The target is a 2OG-Fe(II) oxygenase from Ormenosvirus, or possibly one domain of it.

Target sequence: MELWRSNILIDEEQLEEVSSALLSIRDAYDYSRGHFSSYYLDWDRRPEQVFIECYGNILDRVAYDLHMQKDYRFSFWMQIYPMGSLHPTHDHLSQNALYSWVHFTNPIDLRLFYWLDCEGKEHFPAQDKGDFIVFPSWLKHGVLKNTSHNLRSVIAGNVMLETKNDL

Starting minibinder: MRRRDGELYARVKRGGRYVLVPWSEFRDTPEYKRLLREYFAAAAATDSQEEKIAADQAFIDRIFG

The predicted pose of the binder on its target:
Amino acid sequence: MELWRSNILIDEEQLEEVSSALLSIRDAYDYSRGHFSSYYLDWDRRPEQVFIECYGNILDRVAYDLHMQKDYRFSFWMQIYPMGSLHPTHDHLSQNALYSWVHFTNPIDLRLFYWLDCEGKEHFPAQDKGDFIVFPSWLKHGVLKNTSHNLRSVIAGNVMLETKNDL
Amino acid sequence: MRRRDGELYARVKRGGRYVLVPWSEFRDTPEYKRLLREYFAAAAATDSQEEKIAADQAFIDRIFG
Repeated sequence: MELWRSNILIDEEQLEEVSSALLSIRDAYDYSRGHFSSYYLDWDRRPEQVFIECYGNILDRVAYDLHMQKDYRFSFWMQIYPMGSLHPTHDHLSQNALYSWVHFTNPIDLRLFYWLDCEGKEHFPAQDKGDFIVFPSWLKHGVLKNTSHNLRSVIAGNVMLETKNDL
Repeated sequence: MRRRDGELYARVKRGGRYVLVPWSEFRDTPEYKRLLREYFAAAAATDSQEEKIAADQAFIDRIFG
């Protein structure tokens, strides 16, 4: 269930160079799942400055609206889903994230992103082009197989809090 | 949230006291499943963004403190 939602249309030219490069980078490709992600790249190879320019202000607004009172940081990645590709159900707790987010930059008119309810049933939130949603990092989610010949892509990330010691 | 060496721990009430249990272990318990159902019921009962945020914060506070 999303905690924050907006529709944000960014200048796609800023992201076109990233997506073109990502499609040509062997290290970005997950052979078992068939998708490309900048998440798989070493930190110094990720296009962090582009993502900060596109999403930094939006994510600061998200943090304000979610009443975050401590230092937080963001992570970002691009996911590109060719025909036949998917992402299995997962969550982001291992990444020390409090929230996760997705911006549906090119959803290709297919509702493939889902999260699971308490009974394990798939729920498909609204995910039209430009939709930006924030959801709990503990919430199990995934992406169904892309049956279209068109590339599906999103920008995703986490909002992270400073970890406290056990006191 | 409480972590030790990167592993997340849940607060679980046992015998009137809170103890720390690894998150991976806690999420397989009936207690977690009950809390999860309560979360989804609370979030589904409202169209208010603020109430959905409050439901998530209550869920996190209950489990992770």

All structures and effects on binding described here were predicted by computer, not measured.

Step 1 made the mutation F40N in the binder's second helix, and the modelled interface deteriorated sharply. The phenylalanine had rested against the target's D117, C118 and L139, whereas the variant could not be placed reliably. A small polar amide is probably a poor substitute for a ring on this partly hydrophobic patch.

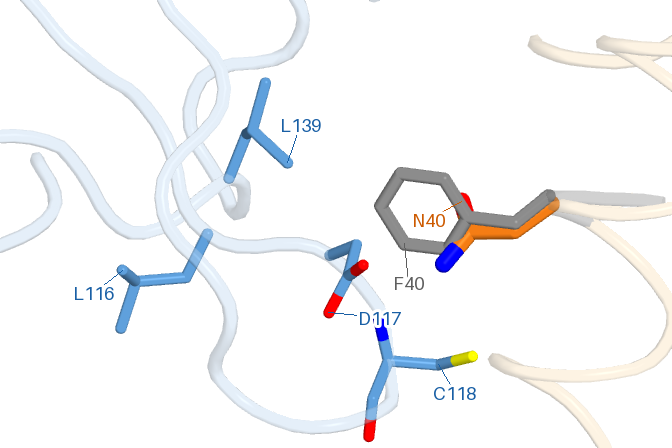
F40N laid onto the earlier pose near target L116, D117, C118 and L139, with the old side chain gray, the new one orange and target residues blue. Throughout, dashed lines are the polar contacts of just the one model drawn; the text counts only contacts that most of the models share.

With D56N, in the third helix, step 2 improved the modelled interface. Like the aspartate, the asparagine lay against target L3 and P136 and hydrogen-bonded to W138. The gain may come from keeping that bond without holding a charge among nonpolar neighbors. This became the running best.

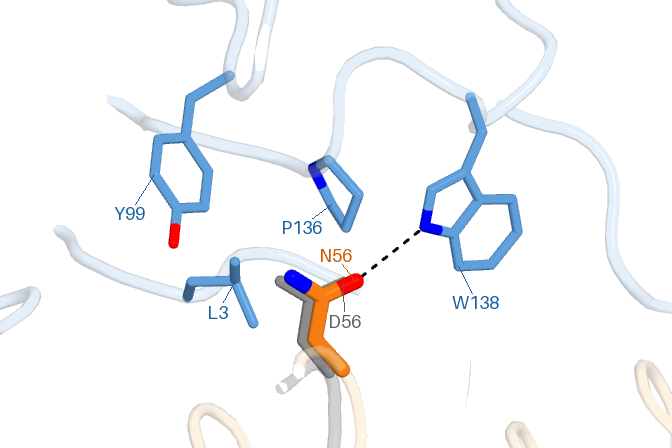
D56N with target L3, Y99, P136 and W138.

Step 3 tried I60V, one turn further along, and the modelled interface improved. The isoleucine had leaned on target W138, which the shorter valine only grazed, so the contacts do not explain the gain. V60 was carried forward.

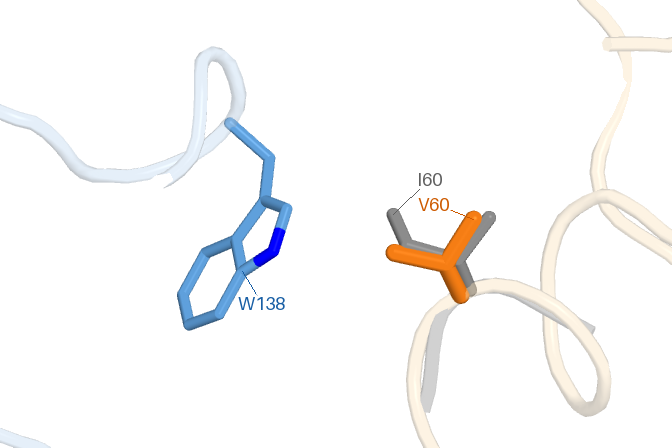
I60V beside target W138.

R3W+A43I, in step 4, improved the modelled interface, and both mutations joined the running best. In the binder's first strand, R3 had hydrogen-bonded to target N96 and the backbone of L93. The tryptophan gave up the L93 bond but kept the one to N96, lay against S94, N96 and K164, and formed backbone hydrogen bonds with N165 and L167. In the second helix, I43 made less contact with target M1 than the alanine had, while binder F40 now reached it. The strand's new bonds are a plausible cause, but neither mutation was tested alone.

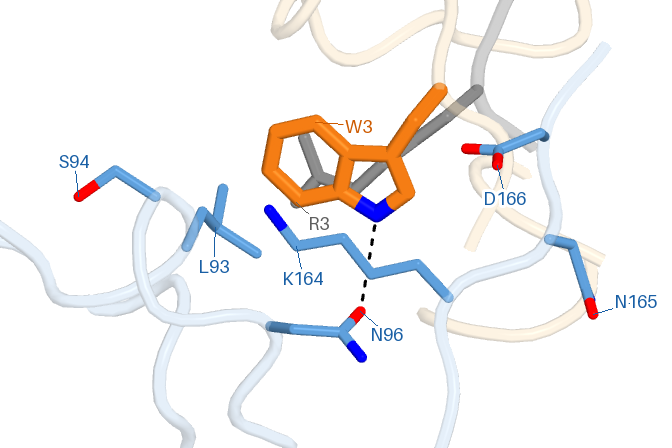
R3W among target L93, S94, N96, K164, N165 and D166.

Step 5 combined R4K+Y9H and left the modelled interface about the same. Both original residues, on the binder's first and second strands, had touched target L167. The lysine only brushed it and the histidine found no lasting partner, which suggests that these contacts can loosen at little cost. Neither mutation was kept.

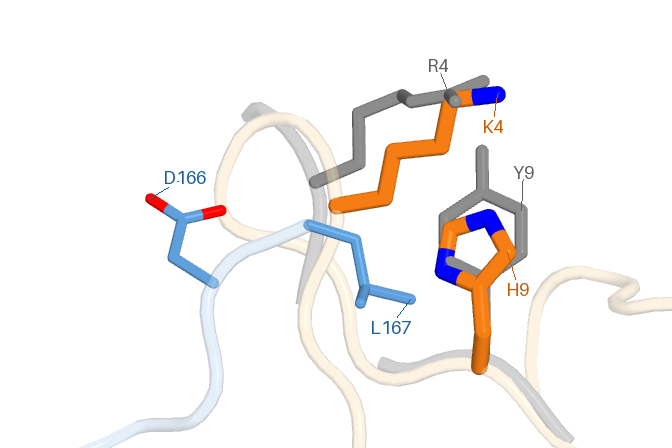
R4K+Y9H near target D166 and L167.

Under L36Y, in step 6, the modelled interface deteriorated markedly. The tyrosine met target C118 and W138 from the second helix, just as the leucine had. Elsewhere, though, binder W3 lost target S94 and binder E50 lost its hydrogen bond to H67. The larger ring may have nudged the binder out of position.

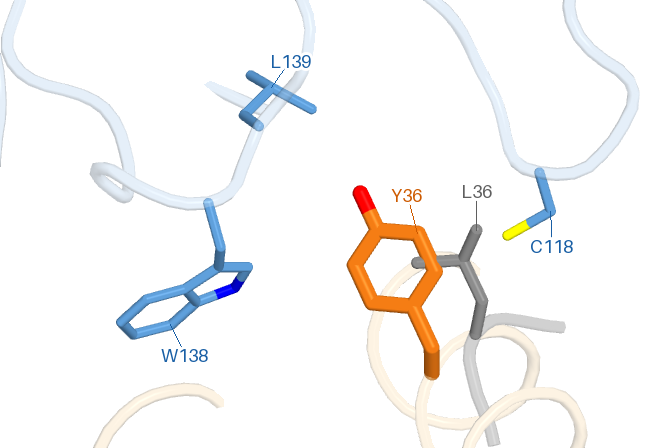
L36Y with target C118, W138 and L139.

Step 7 introduced R2P+I53M, and the modelled interface deteriorated greatly. Binder R2 had touched target L167, and I53, in the third helix, had rested on L66. No dependable pose emerged for the variant. Proline lacks a backbone NH and could disrupt the first strand, but the methionine may also have contributed.

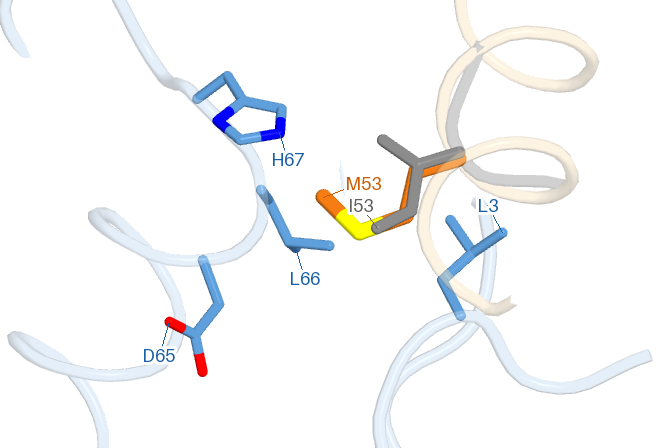
I53M laid onto the earlier pose near target L3, D65, L66 and H67.

In step 8, F59M caused a large deterioration of the modelled interface. The methionine still reached target W138 from the third helix, but nearby contacts rearranged, with binder F40 losing target C118 and binder W23 meeting W138. A flexible chain probably supports the tryptophan's flat face less well than a rigid ring does.

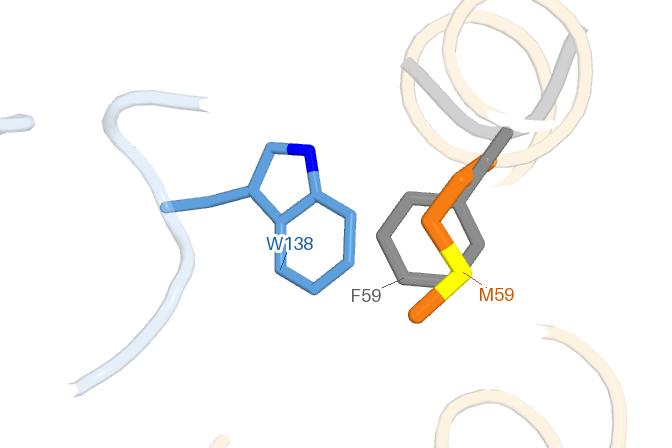
F59M beside target W138.

Step 9, I53V, made no real difference to the modelled interface. Valine retained the isoleucine's contact with target L66, so a smaller branched hydrophobic residue seems sufficient there. The running best kept I53.

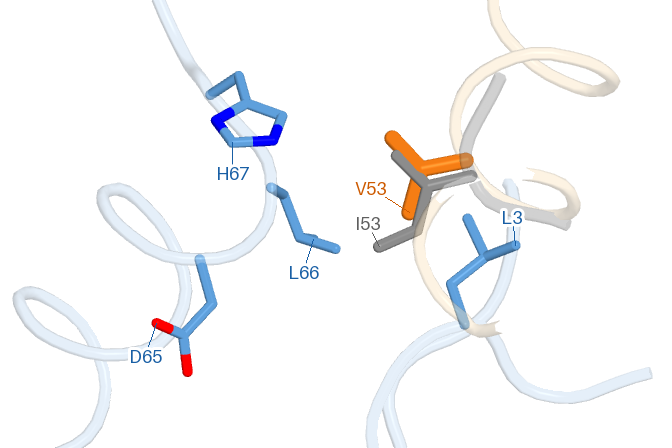
I53V near target L3, D65, L66 and H67.

Y9I+R37I followed in step 10, and the modelled interface deteriorated steeply. Binder position 9 lost target L167, as did R4, while I37, in the second helix, preserved the arginine's contact with C118. Position 9 had let go of L167 without harm in step 5, so that loss is an unlikely explanation by itself. The two mutations cannot be told apart here.

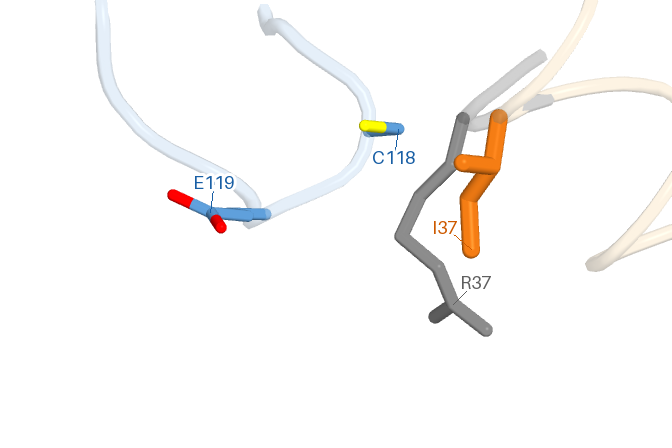
R37I with target C118 and E119.

Step 11 tested R2N+F59M, with a pronounced deterioration of the modelled interface. The methionine again touched target W138. In the binder's first strand, N2 and R4 both came away from target L167, and W3 lost its hydrogen bond to N96. Since F59M alone had been very costly, the asparagine's share is unclear.

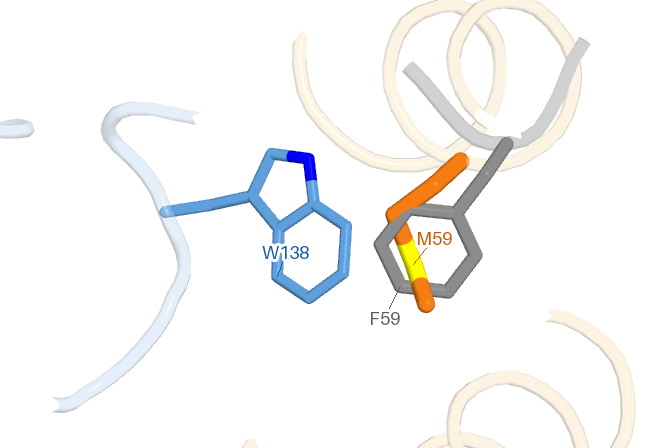
F59M next to target W138.

With R2T+Q49Y in step 12, the modelled interface deteriorated considerably. The threonine left target L167 and only skimmed D166. In the third helix, Q49 had hydrogen-bonded to the backbone of target E2 and L3. The tyrosine lay against both and bonded to E2, but lost the bond to L3. Either change could account for the decline.

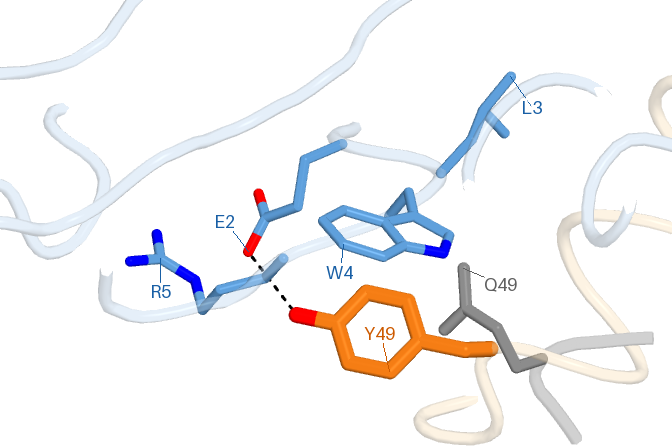
Q49Y with target E2, L3, W4 and R5.

Step 13 paired W3Q+E50N, and the modelled interface deteriorated severely. The mutations removed the ring lying against target S94, N96 and K164, along with the third-helix glutamate that had hydrogen-bonded to H67. The binder's position became uncertain, perhaps because two separate attachment points were altered at once.

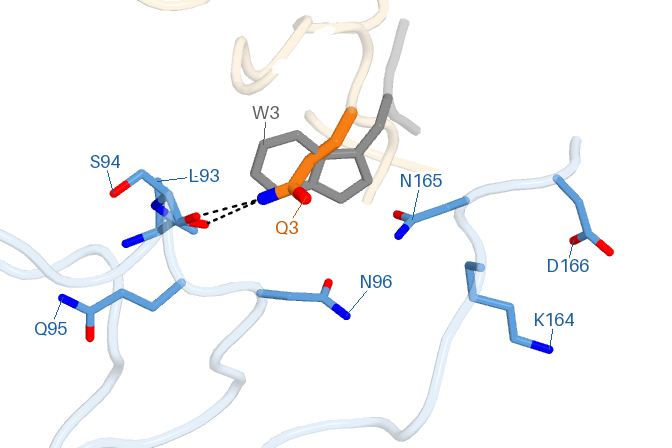
W3Q among target L93, S94, Q95, N96, K164, N165 and D166.

F40A, in step 14, brought a major deterioration of the modelled interface. The phenylalanine had spanned target M1, D117, C118 and L139, and with alanine no convincing placement was found. Together with F40N, this suggests that the site needs nonpolar bulk, which neither replacement supplies.

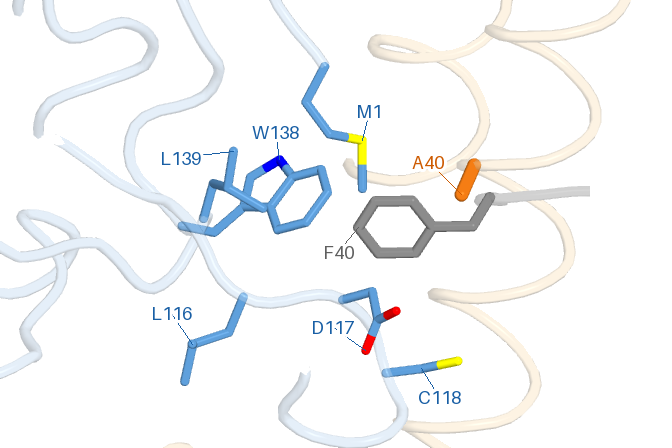
F40A laid onto the earlier pose near target M1, L116, D117, C118, W138 and L139.

Step 15 tried L36W+R37Y, and the modelled interface deteriorated heavily. Both rings reached further than the residues they replaced, the tryptophan adding target M1 and L139 and the tyrosine adding E119. Yet, as with L36Y, binder W3 lost target S94 and binder E50 lost its bond to H67. Crowding at position 36 would fit both results, although R37Y may have played a part.

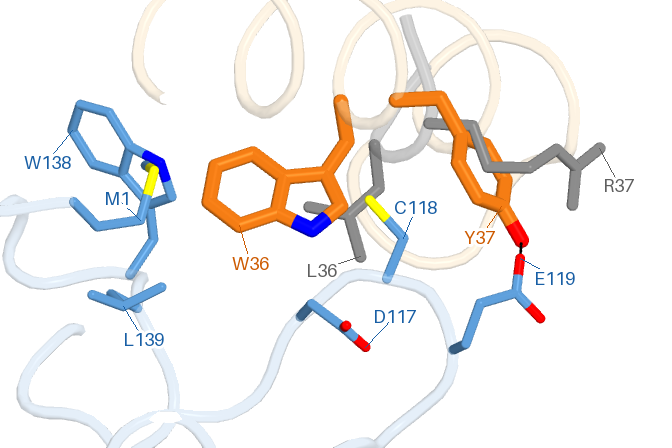
L36W+R37Y with target M1, D117, C118, E119, W138 and L139.

After R4G, in step 16, the modelled interface deteriorated drastically. The arginine had touched target L167, but the binder now shifted, leaving the glycine in faint contact with target W43, R73, F74 and M160. Binder W3 left target S94 and lost its bond to N96, settling by W43 and E48. Lysine had been tolerated here, so glycine's flexibility and lack of a side chain may have unsettled the strand.

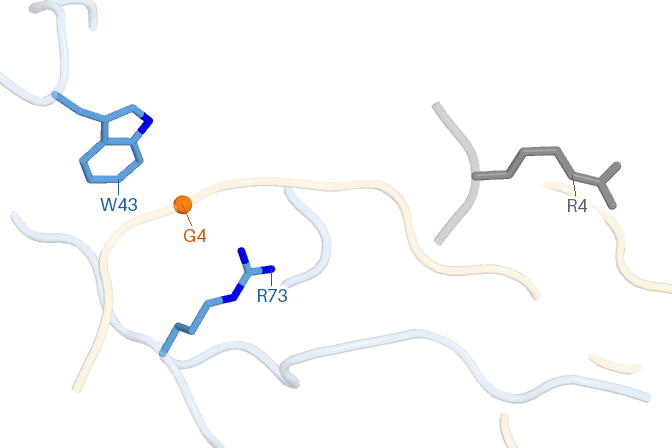
R4G near target W43 and R73, with the old binder laid onto the new pose.

Step 17 made N56L, and the modelled interface deteriorated strongly, with no trustworthy pose remaining. Leucine might seem suited to target L3 and P136, but its side chain cannot hydrogen-bond to W138 as both aspartate and asparagine did. That bond probably matters more than extra hydrophobic surface.

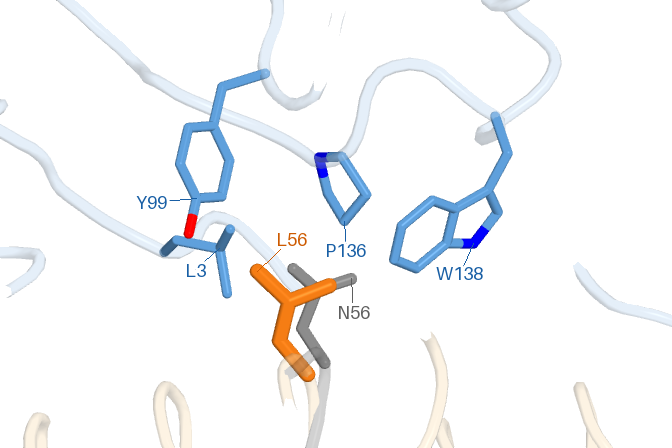
N56L laid onto the earlier pose near target L3, Y99, P136 and W138.

The best design overall was the one from step 4, carrying R3W+A43I+D56N+I60V. Its modelled interface was confidently predicted and much improved over the start.

Final sequence: MRWRDGELYARVKRGGRYVLVPWSEFRDTPEYKRLLREYFAAIAATDSQEEKIAANQAFVDRIFG

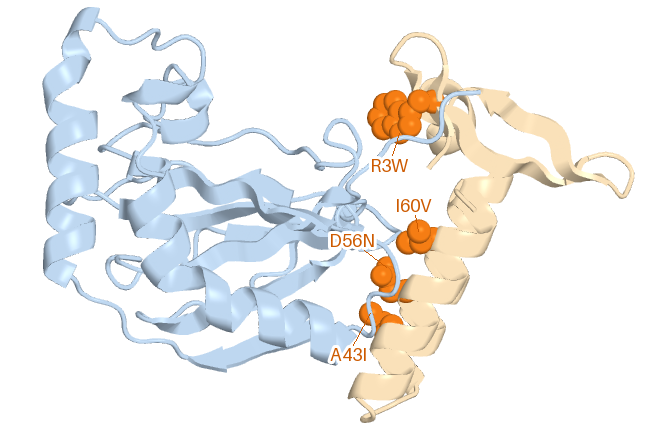
The final complex, with the target pale blue, the binder pale orange and the side chains that differ from the start as orange spheres.

For this target, the predictions favor a closely fitted, mostly hydrophobic surface around its C118, W138 and L139. On the binder, that means a large nonpolar ring at position 40, phenylalanine over methionine at 59, and leucine over an aromatic residue at 36. Position 56 does best with a neutral polar side chain that can hydrogen-bond to target W138. Valine is preferred to isoleucine at 60, and either serves at 53, against target L66.

The predictions also favor a first strand that bonds to the backbone of target N165 and L167, with binder W3 lying by S94, N96 and K164. Binder R2, R37, Q49 and E50 are reasonable to keep, though they were only changed alongside other residues. The changes to avoid are small side chains at 40, added bulk at 36, a purely hydrophobic residue at 56, and glycine at 4.